# Ranking minibinder variants against a fibronectin/fibrinogen-binding protein

The target is a fibronectin/fibrinogen-binding protein from Bacillota, possibly a single domain of it.

Target sequence: MQNEELTFKMARKEELWFHAKDIPGSHVVISGNLDPSDEVKTDAAELAAYFSQGRLSNLVQVDMIEVKKLNKPTGGKPGFVTYTGQKTLRVTPDPEKIASMKKS

Starting binder sequence: QNQLIVKGLVPNSDGTVTVYFRVILKNGEKIDLRATVSKKKLGMSEEEIFEFFVEKGRLIVKMANNGQYEKIKKLTSEDLTNLSESDIQ

In silico complex, binder last:
Amino acid sequence: MQNEELTFKMARKEELWFHAKDIPGSHVVISGNLDPSDEVKTDAAELAAYFSQGRLSNLVQVDMIEVKKLNKPTGGKPGFVTYTGQKTLRVTPDPEKIASMKKS
Amino acid sequence: QNQLIVKGLVPNSDGTVTVYFRVILKNGEKIDLRATVSKKKLGMSEEEIFEFFVEKGRLIVKMANNGQYEKIKKLTSEDLTNLSESDIQ
């Protein structure tokens, strides 16, 4: 537990974070490359959309932003973050793209 | 290196949380991993579990950059939870 704050501070500063806009969903992060291609960004956004309450929509807005720009407000609910300056991607959730993740 | 990991977290109805990893190789091949853990057994919130597995994601990137793809494919939920620097060559 005491490493939690250090891990948060050190781990994700410039990594890209993805989350379905304004609806509950998974936090998706791209690690290992700080300048991923548009194809990889789209793949991450599609995962975030699929693992959100917008999964059945034919178009889901997904916010993309660097982790360092996320704010965790004092007294906010766990997992609640605020941010500005994000880019918004529009994706259609595709169950076939994530089917292998469910099988493993 | 162009080795990438996409990570996601899904809460399950039975009080467990599944953390997903997708390792994307230079040739476009994808290796999918998951860890399913109990929030109650770990004593952690979903956010704490996500942050705990951020470190594991970095270790997986190191394994991929070392060409250890077969080891990555064989990682179980328990293996991912216990993964440490000493497991990497």

All structures and changes in binding here are computed predictions, not measurements.

## Q1S and K7V

With Q1S and K7V, the binder is far more likely to bind than the starting design, by the model. Binder Lys7 lay along target Val29 and hydrogen-bonded to Ser31; in a shifted pose, Val7 nestles against target Val28, Leu47 and Phe51. Binder Ser1 adds a hydrogen bond to target Asn33.

Valine plausibly suits that hydrophobic patch better than a charged lysine, though neither mutation is tested alone. This candidate becomes the reference, the best design so far, on which new mutations are made and judged.

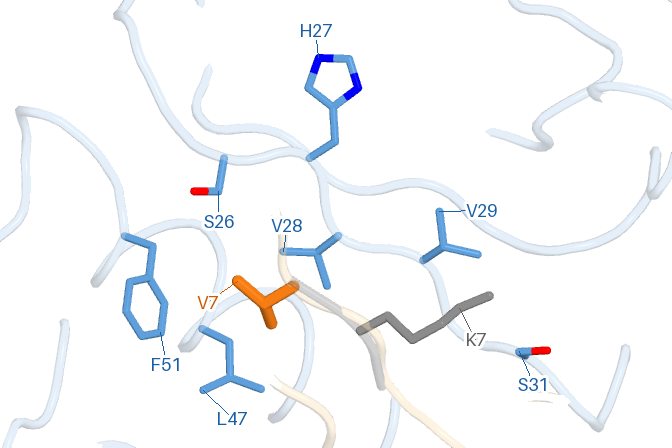
K7V is shown near target Val28, Val29, Ser31, Leu47 and Phe51, with the old side chain gray, the new one orange and target residues blue. Here and below, any dashes link polar atoms that lie close in one sampled model; the text follows the consensus of the predictions, so the two can differ.

## N2Q, G8H and R34H

The calculation disfavors the combination of N2Q, G8H and R34H. Binder Gly8 paired with the backbone of target His27, whereas His8 rests on target Val28 and Phe51. Binder His34 loses arginine's hydrogen bonds to the target backbone at Lys102 and Ser104, while position 2 has little contact either way. Either loss of hydrogen bonding could be responsible, and the reference stays.

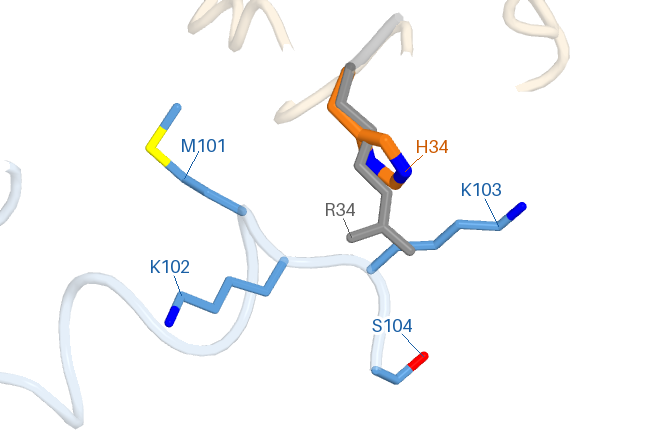
R34H is shown beside target Met101, Lys102, Lys103 and Ser104.

## L4A

L4A leaves the binder about as likely to bind, by the model. Binder Leu4 paired with the backbone of target Ser31, which Ala4 only grazes. Neighboring binder Ile5 takes over that pairing, perhaps offsetting the loss. The mutation is not kept here.

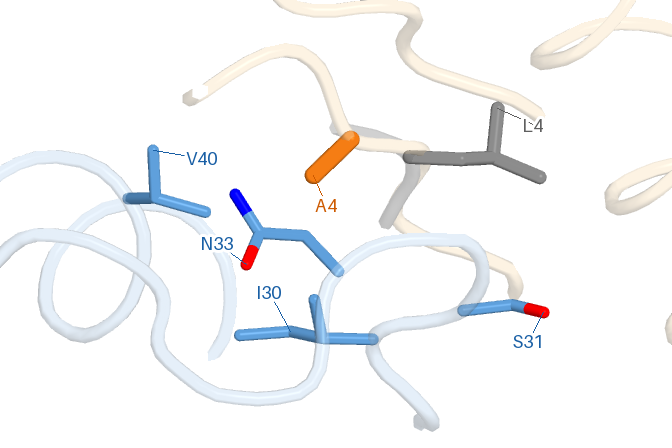
L4A is shown near target Ile30, Ser31, Asn33 and Val40, with the old binder overlaid on the new pose.

## G8T, Y20I and L33H

Together, G8T, Y20I and L33H make binding less likely in the model. Binder Thr8 keeps the backbone pairing with target His27, and position 33 remains peripheral. Binder Ile20 still meets target Phe51 and Met101 but lacks tyrosine's reach to Lys102, and binder Arg34 stops resting on target Ser104. Thinner coverage of this region may explain the result. None of the mutations is retained.

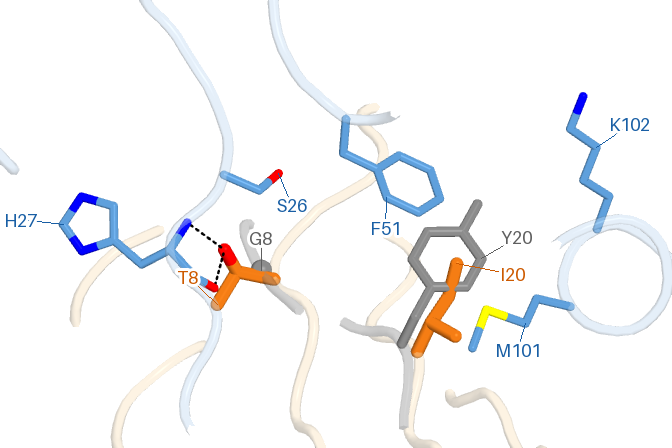
G8T and Y20I are shown with target Ser26, His27, Phe51, Met101 and Lys102.

## G8Y, L9T and V10T

The calculation neither favors nor disfavors G8Y, L9T and V10T as a set. The contacts mostly change hands: binder Tyr8 keeps the pairing with target His27 and replaces binder Leu9 in bonding to target Ser26. Binder Thr9 inherits Val10's contact with target Phe51. Position 8 apparently can hold a large side chain in this setting, but the reference is unchanged.

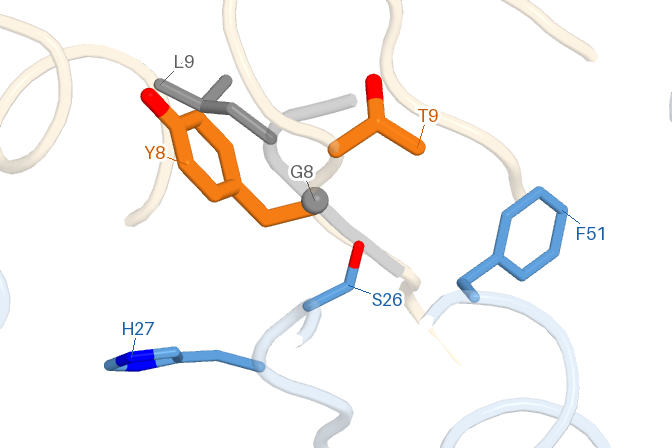
G8Y and L9T are shown near target Ser26, His27 and Phe51.

## V10E

The V10E candidate is less likely to bind, by the model, and is set aside. Like valine, binder Glu10 touches target Phe51, and it adds salt bridges to target Arg55 and Lys102. However, binder Val7 loses target Val28, and binder Gly8 loses its pairing with target His27. In this pose, the disturbed strand may cost more than the salt bridges return.

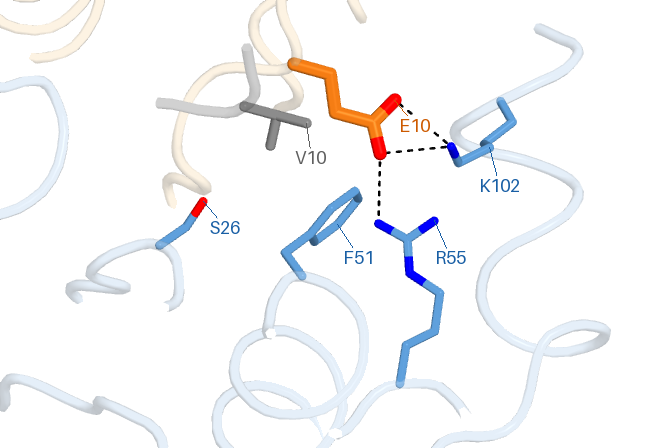
V10E is shown among target Ser26, Phe51, Arg55 and Lys102.

## I5S, R34D and E55Y

I5S, R34D and E55Y are together strongly disfavored by the calculation. Binder Ile5 sat against target Asp43, Ala44 and Leu47; in the shifted pose, the small, polar Ser5 pairs with the backbone of target Ser31 instead. Binder Asp34 cannot donate arginine's side-chain hydrogen bonds to the target backbone. These losses probably outweigh the new contact between binder Tyr55 and target Thr7. The reference stands.

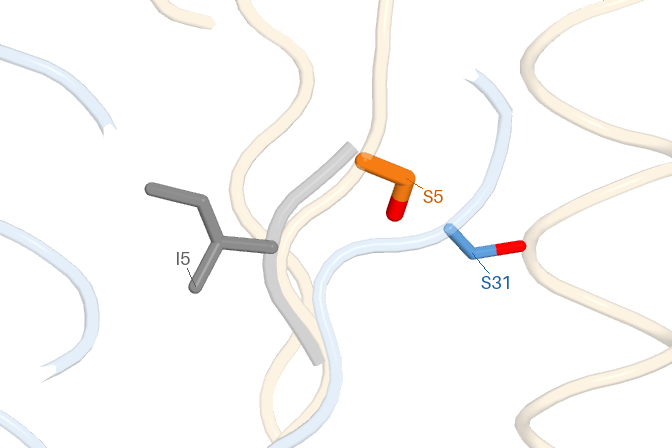
I5S is shown beside target Ser31, with the old binder overlaid on the new pose.

## K30E

K30E alone makes the binder far less likely to bind, by the model, and is dropped. Binder Lys30 formed a salt bridge with target Asp43. Glutamate would bring like charges together, so repulsion is a reasonable inference, but the predicted pose is too uncertain to show where Glu30 sits.

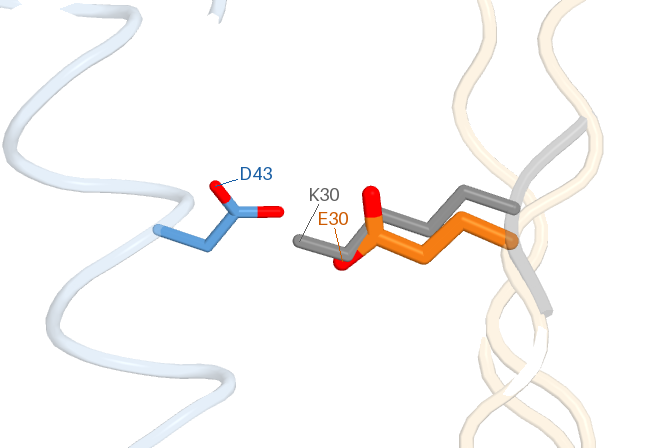
K30E is shown with target Asp43.

## K30F and R58K

The calculation strongly disfavors pairing K30F with R58K. Binder Phe30 touches target Asp43 but cannot form a salt bridge. On the binder's helix, Arg58 lay against target Arg12 and paired with Glu15; in the shifted pose, Lys58 sits near the similarly charged target Lys13. Lost charge complementarity at either site could explain the drop, and neither mutation is kept.

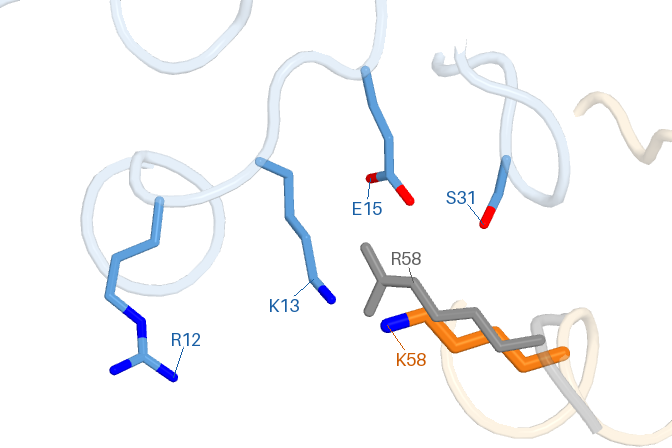
R58K is shown near target Arg12, Lys13, Glu15 and Ser31.

## E47V

By the model, E47V lowers the likelihood of binding. Glu47, in the binder's helix, formed a salt bridge with target Lys72, while Val47 contacts target Thr7 instead. The missing charge pair is a likely cause, although contacts along the binder's first strand also rearrange. The reference keeps its glutamate.

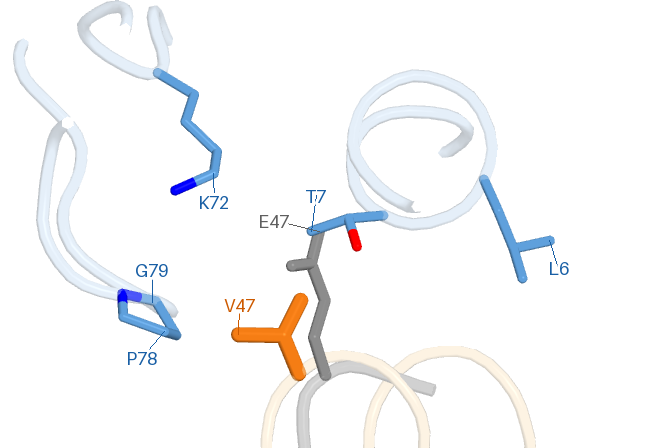
E47V is shown with target Leu6, Thr7, Lys72, Pro78 and Gly79.

## F50I

F50I is favored by the calculation, and this candidate becomes the reference. Binder Phe50 rested on target His27 and Val29; after a shift in pose, Ile50 meets target Glu5 and Leu6. Binder Val6 gains contact with target Met10 and Val29, and binder Gln3 hydrogen-bonds to target Asn33. Replacing the bulky ring on the helix may let the binder's first strand settle more comfortably.

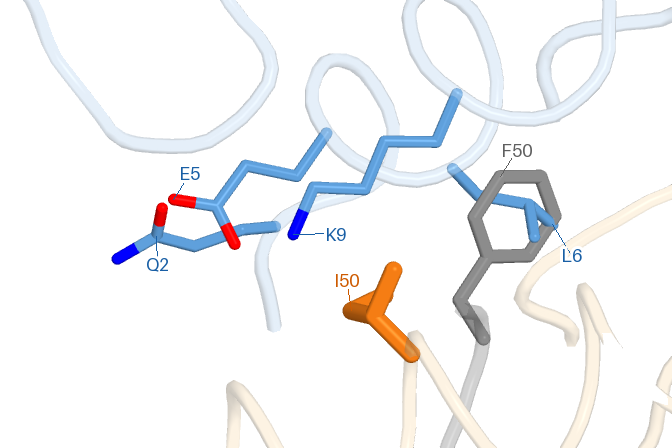
F50I is shown near target Gln2, Glu5, Leu6 and Lys9, with the old binder overlaid on the new pose.

## L4A, L9P and V10E

A candidate carrying L4A, L9P and V10E is more likely to bind, by the model, and takes over as the reference. Binder Ala4 keeps the backbone pairing with target Ser31, while Pro9 gives up leucine's contacts with target Met1, Asn3 and Leu6. Binder Glu10 stays against target Phe51 and adds a hydrogen bond to Ser26. The pose shifts, and binder Glu47 regains its salt bridge with target Lys72.

On the earlier reference, L4A was neutral and V10E disfavored. Pro9 or Ile50 may change how they fit, but no single mutation can be credited.

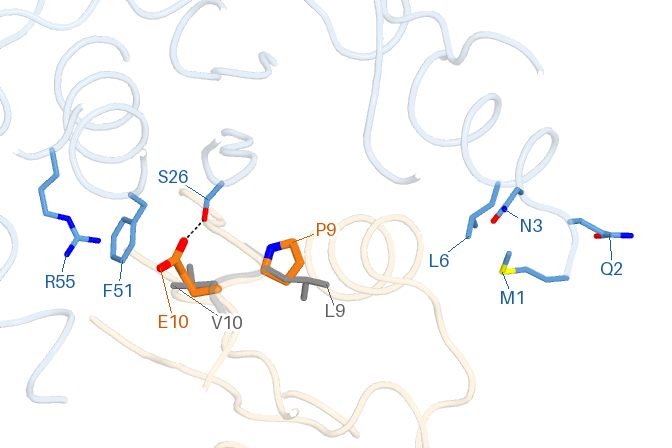
L9P and V10E are shown with target Met1, Asn3, Leu6, Ser26, Phe51 and Arg55.

## R22Q, E51G and V54N

Combining R22Q, E51G and V54N leaves the modelled likelihood of binding about the same. Binder Gln22 loses arginine's hydrogen bonds to target Lys97 and Ser100. Meanwhile, binder Gly51 trades contact with target Leu6 for a backbone bond to Lys9, and binder Asn54 hydrogen-bonds to target Glu15 and Ser31. Gains and losses may cancel, and the reference stays.

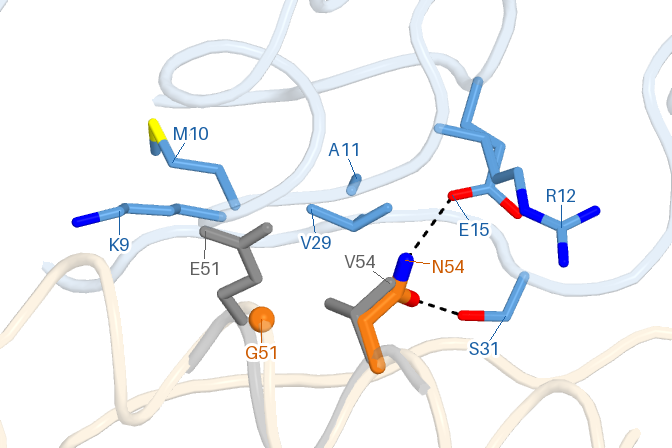
V54N and E51G are shown near target Lys9, Ala11, Glu15, Val29 and Ser31.

## V6N, Y20T and V61T

The candidate with V6N, Y20T and V61T is disfavored by the calculation and is not kept. Binder Asn6 adds hydrogen bonds to target Val29 and Ser31, and binder Thr61 retains contact with target Gly32. The short binder Thr20 keeps target Met101 but loses Phe51 and Lys102. As with Y20I, removing the aromatic ring is a plausible cost, though neither candidate isolates it.

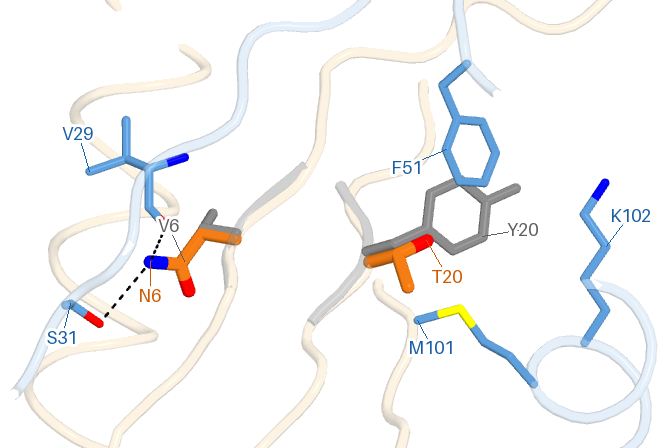
V6N and Y20T are shown with target Val29, Ser31, Phe51, Met101 and Lys102.

## E51M

The calculation is essentially indifferent to E51M. Binder Glu51 touched target Leu6, and Met51 finds no lasting partner on the target, suggesting that this contact contributes little. The mutation is not carried forward.

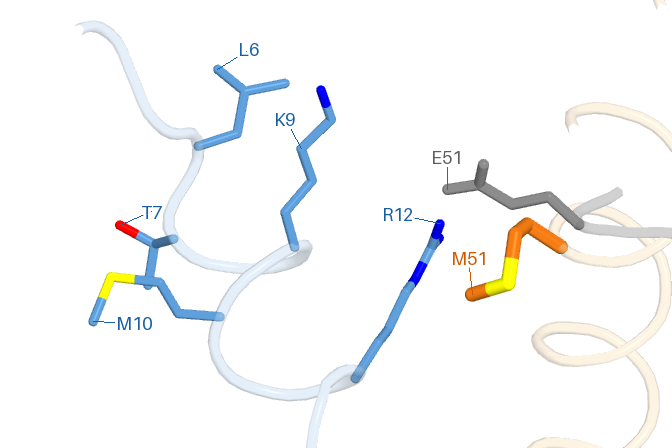
E51M is shown near target Leu6, Thr7, Lys9, Met10 and Arg12.

## E48V

With E48V, binding is about as likely as before, by the model. Binder Val48 loses glutamate's contact with target Met1, which appears to be dispensable. The reference remains in place.

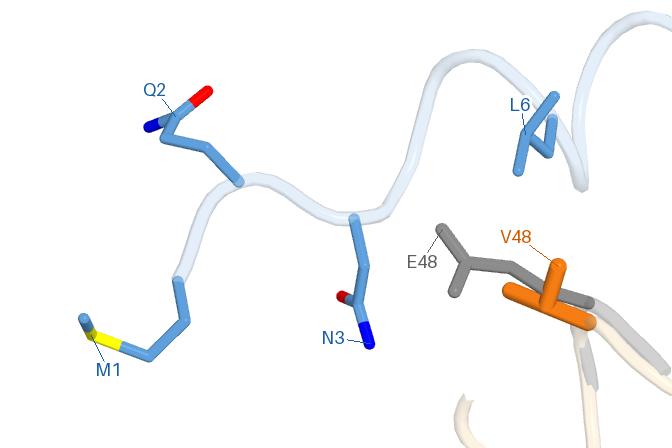
E48V is shown near target Met1, Gln2, Asn3 and Leu6.

## P9V, E10Q and G57P

P9V, E10Q and G57P together make binding far less likely in the model, and are discarded. The contacts do not explain so large a drop: binder Gln10 keeps target Ser26 and Phe51, and binder positions 9 and 57 have little contact before or after. Proline at 57 could distort the binder's helix, but that is an untested inference.

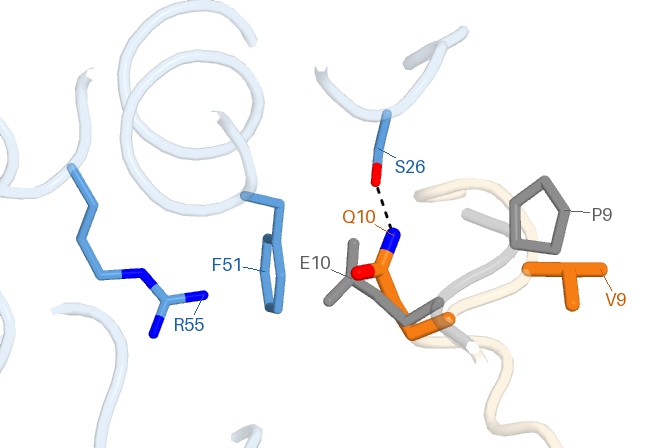
E10Q and P9V are shown with target Ser26, Phe51 and Arg55.

## The design with Q1S, L4A, K7V, L9P, V10E and F50I

The best design overall carries Q1S, L4A, K7V, L9P, V10E and F50I. By the model, it is far more likely to bind than the start, and its interface is predicted with confidence.

Final binder sequence: SNQAIVVGPEPNSDGTVTVYFRVILKNGEKIDLRATVSKKKLGMSEEEIIEFFVEKGRLIVKMANNGQYEKIKKLTSEDLTNLSESDIQ

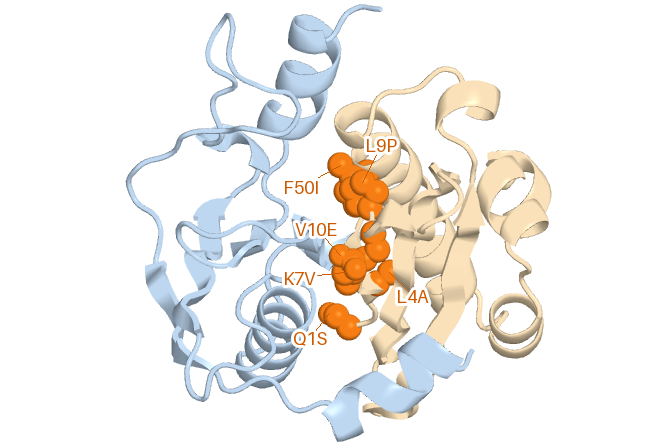
The final complex is shown with the target pale blue, the binder pale orange and side chains that differ from the start as orange spheres.

## What this target wants from a binder

The predictions favor a binder strand that pairs with the target's own, with binder positions 4, 6 and 8 making backbone hydrogen bonds to target Ser31, Val29 and His27. Between them, the hydrophobic Ile5 and Val7 cover target Val28, Ala44, Leu47 and Phe51. Isoleucine is favored over phenylalanine at binder position 50, while Ala4, Pro9 and Glu10 are favored only as a group.

Around this core, the calculation prefers complementary charges, most clearly binder Lys30 opposite target Asp43 and binder Glu47 opposite target Lys72. Combined mutations also suggest keeping the binder's aromatic Tyr20 against target Phe51 and Met101, its Arg34 at the target's C-terminal backbone, and its Arg58 near target Glu15. Binder positions 48 and 51 tolerate the changes tried.

The predictions argue against reversing the charge at binder position 30 or removing it at 47. More tentatively, they disfavor small polar residues at binder positions 5 and 20, proline within the helix, and new salt bridges that come at the expense of strand pairing.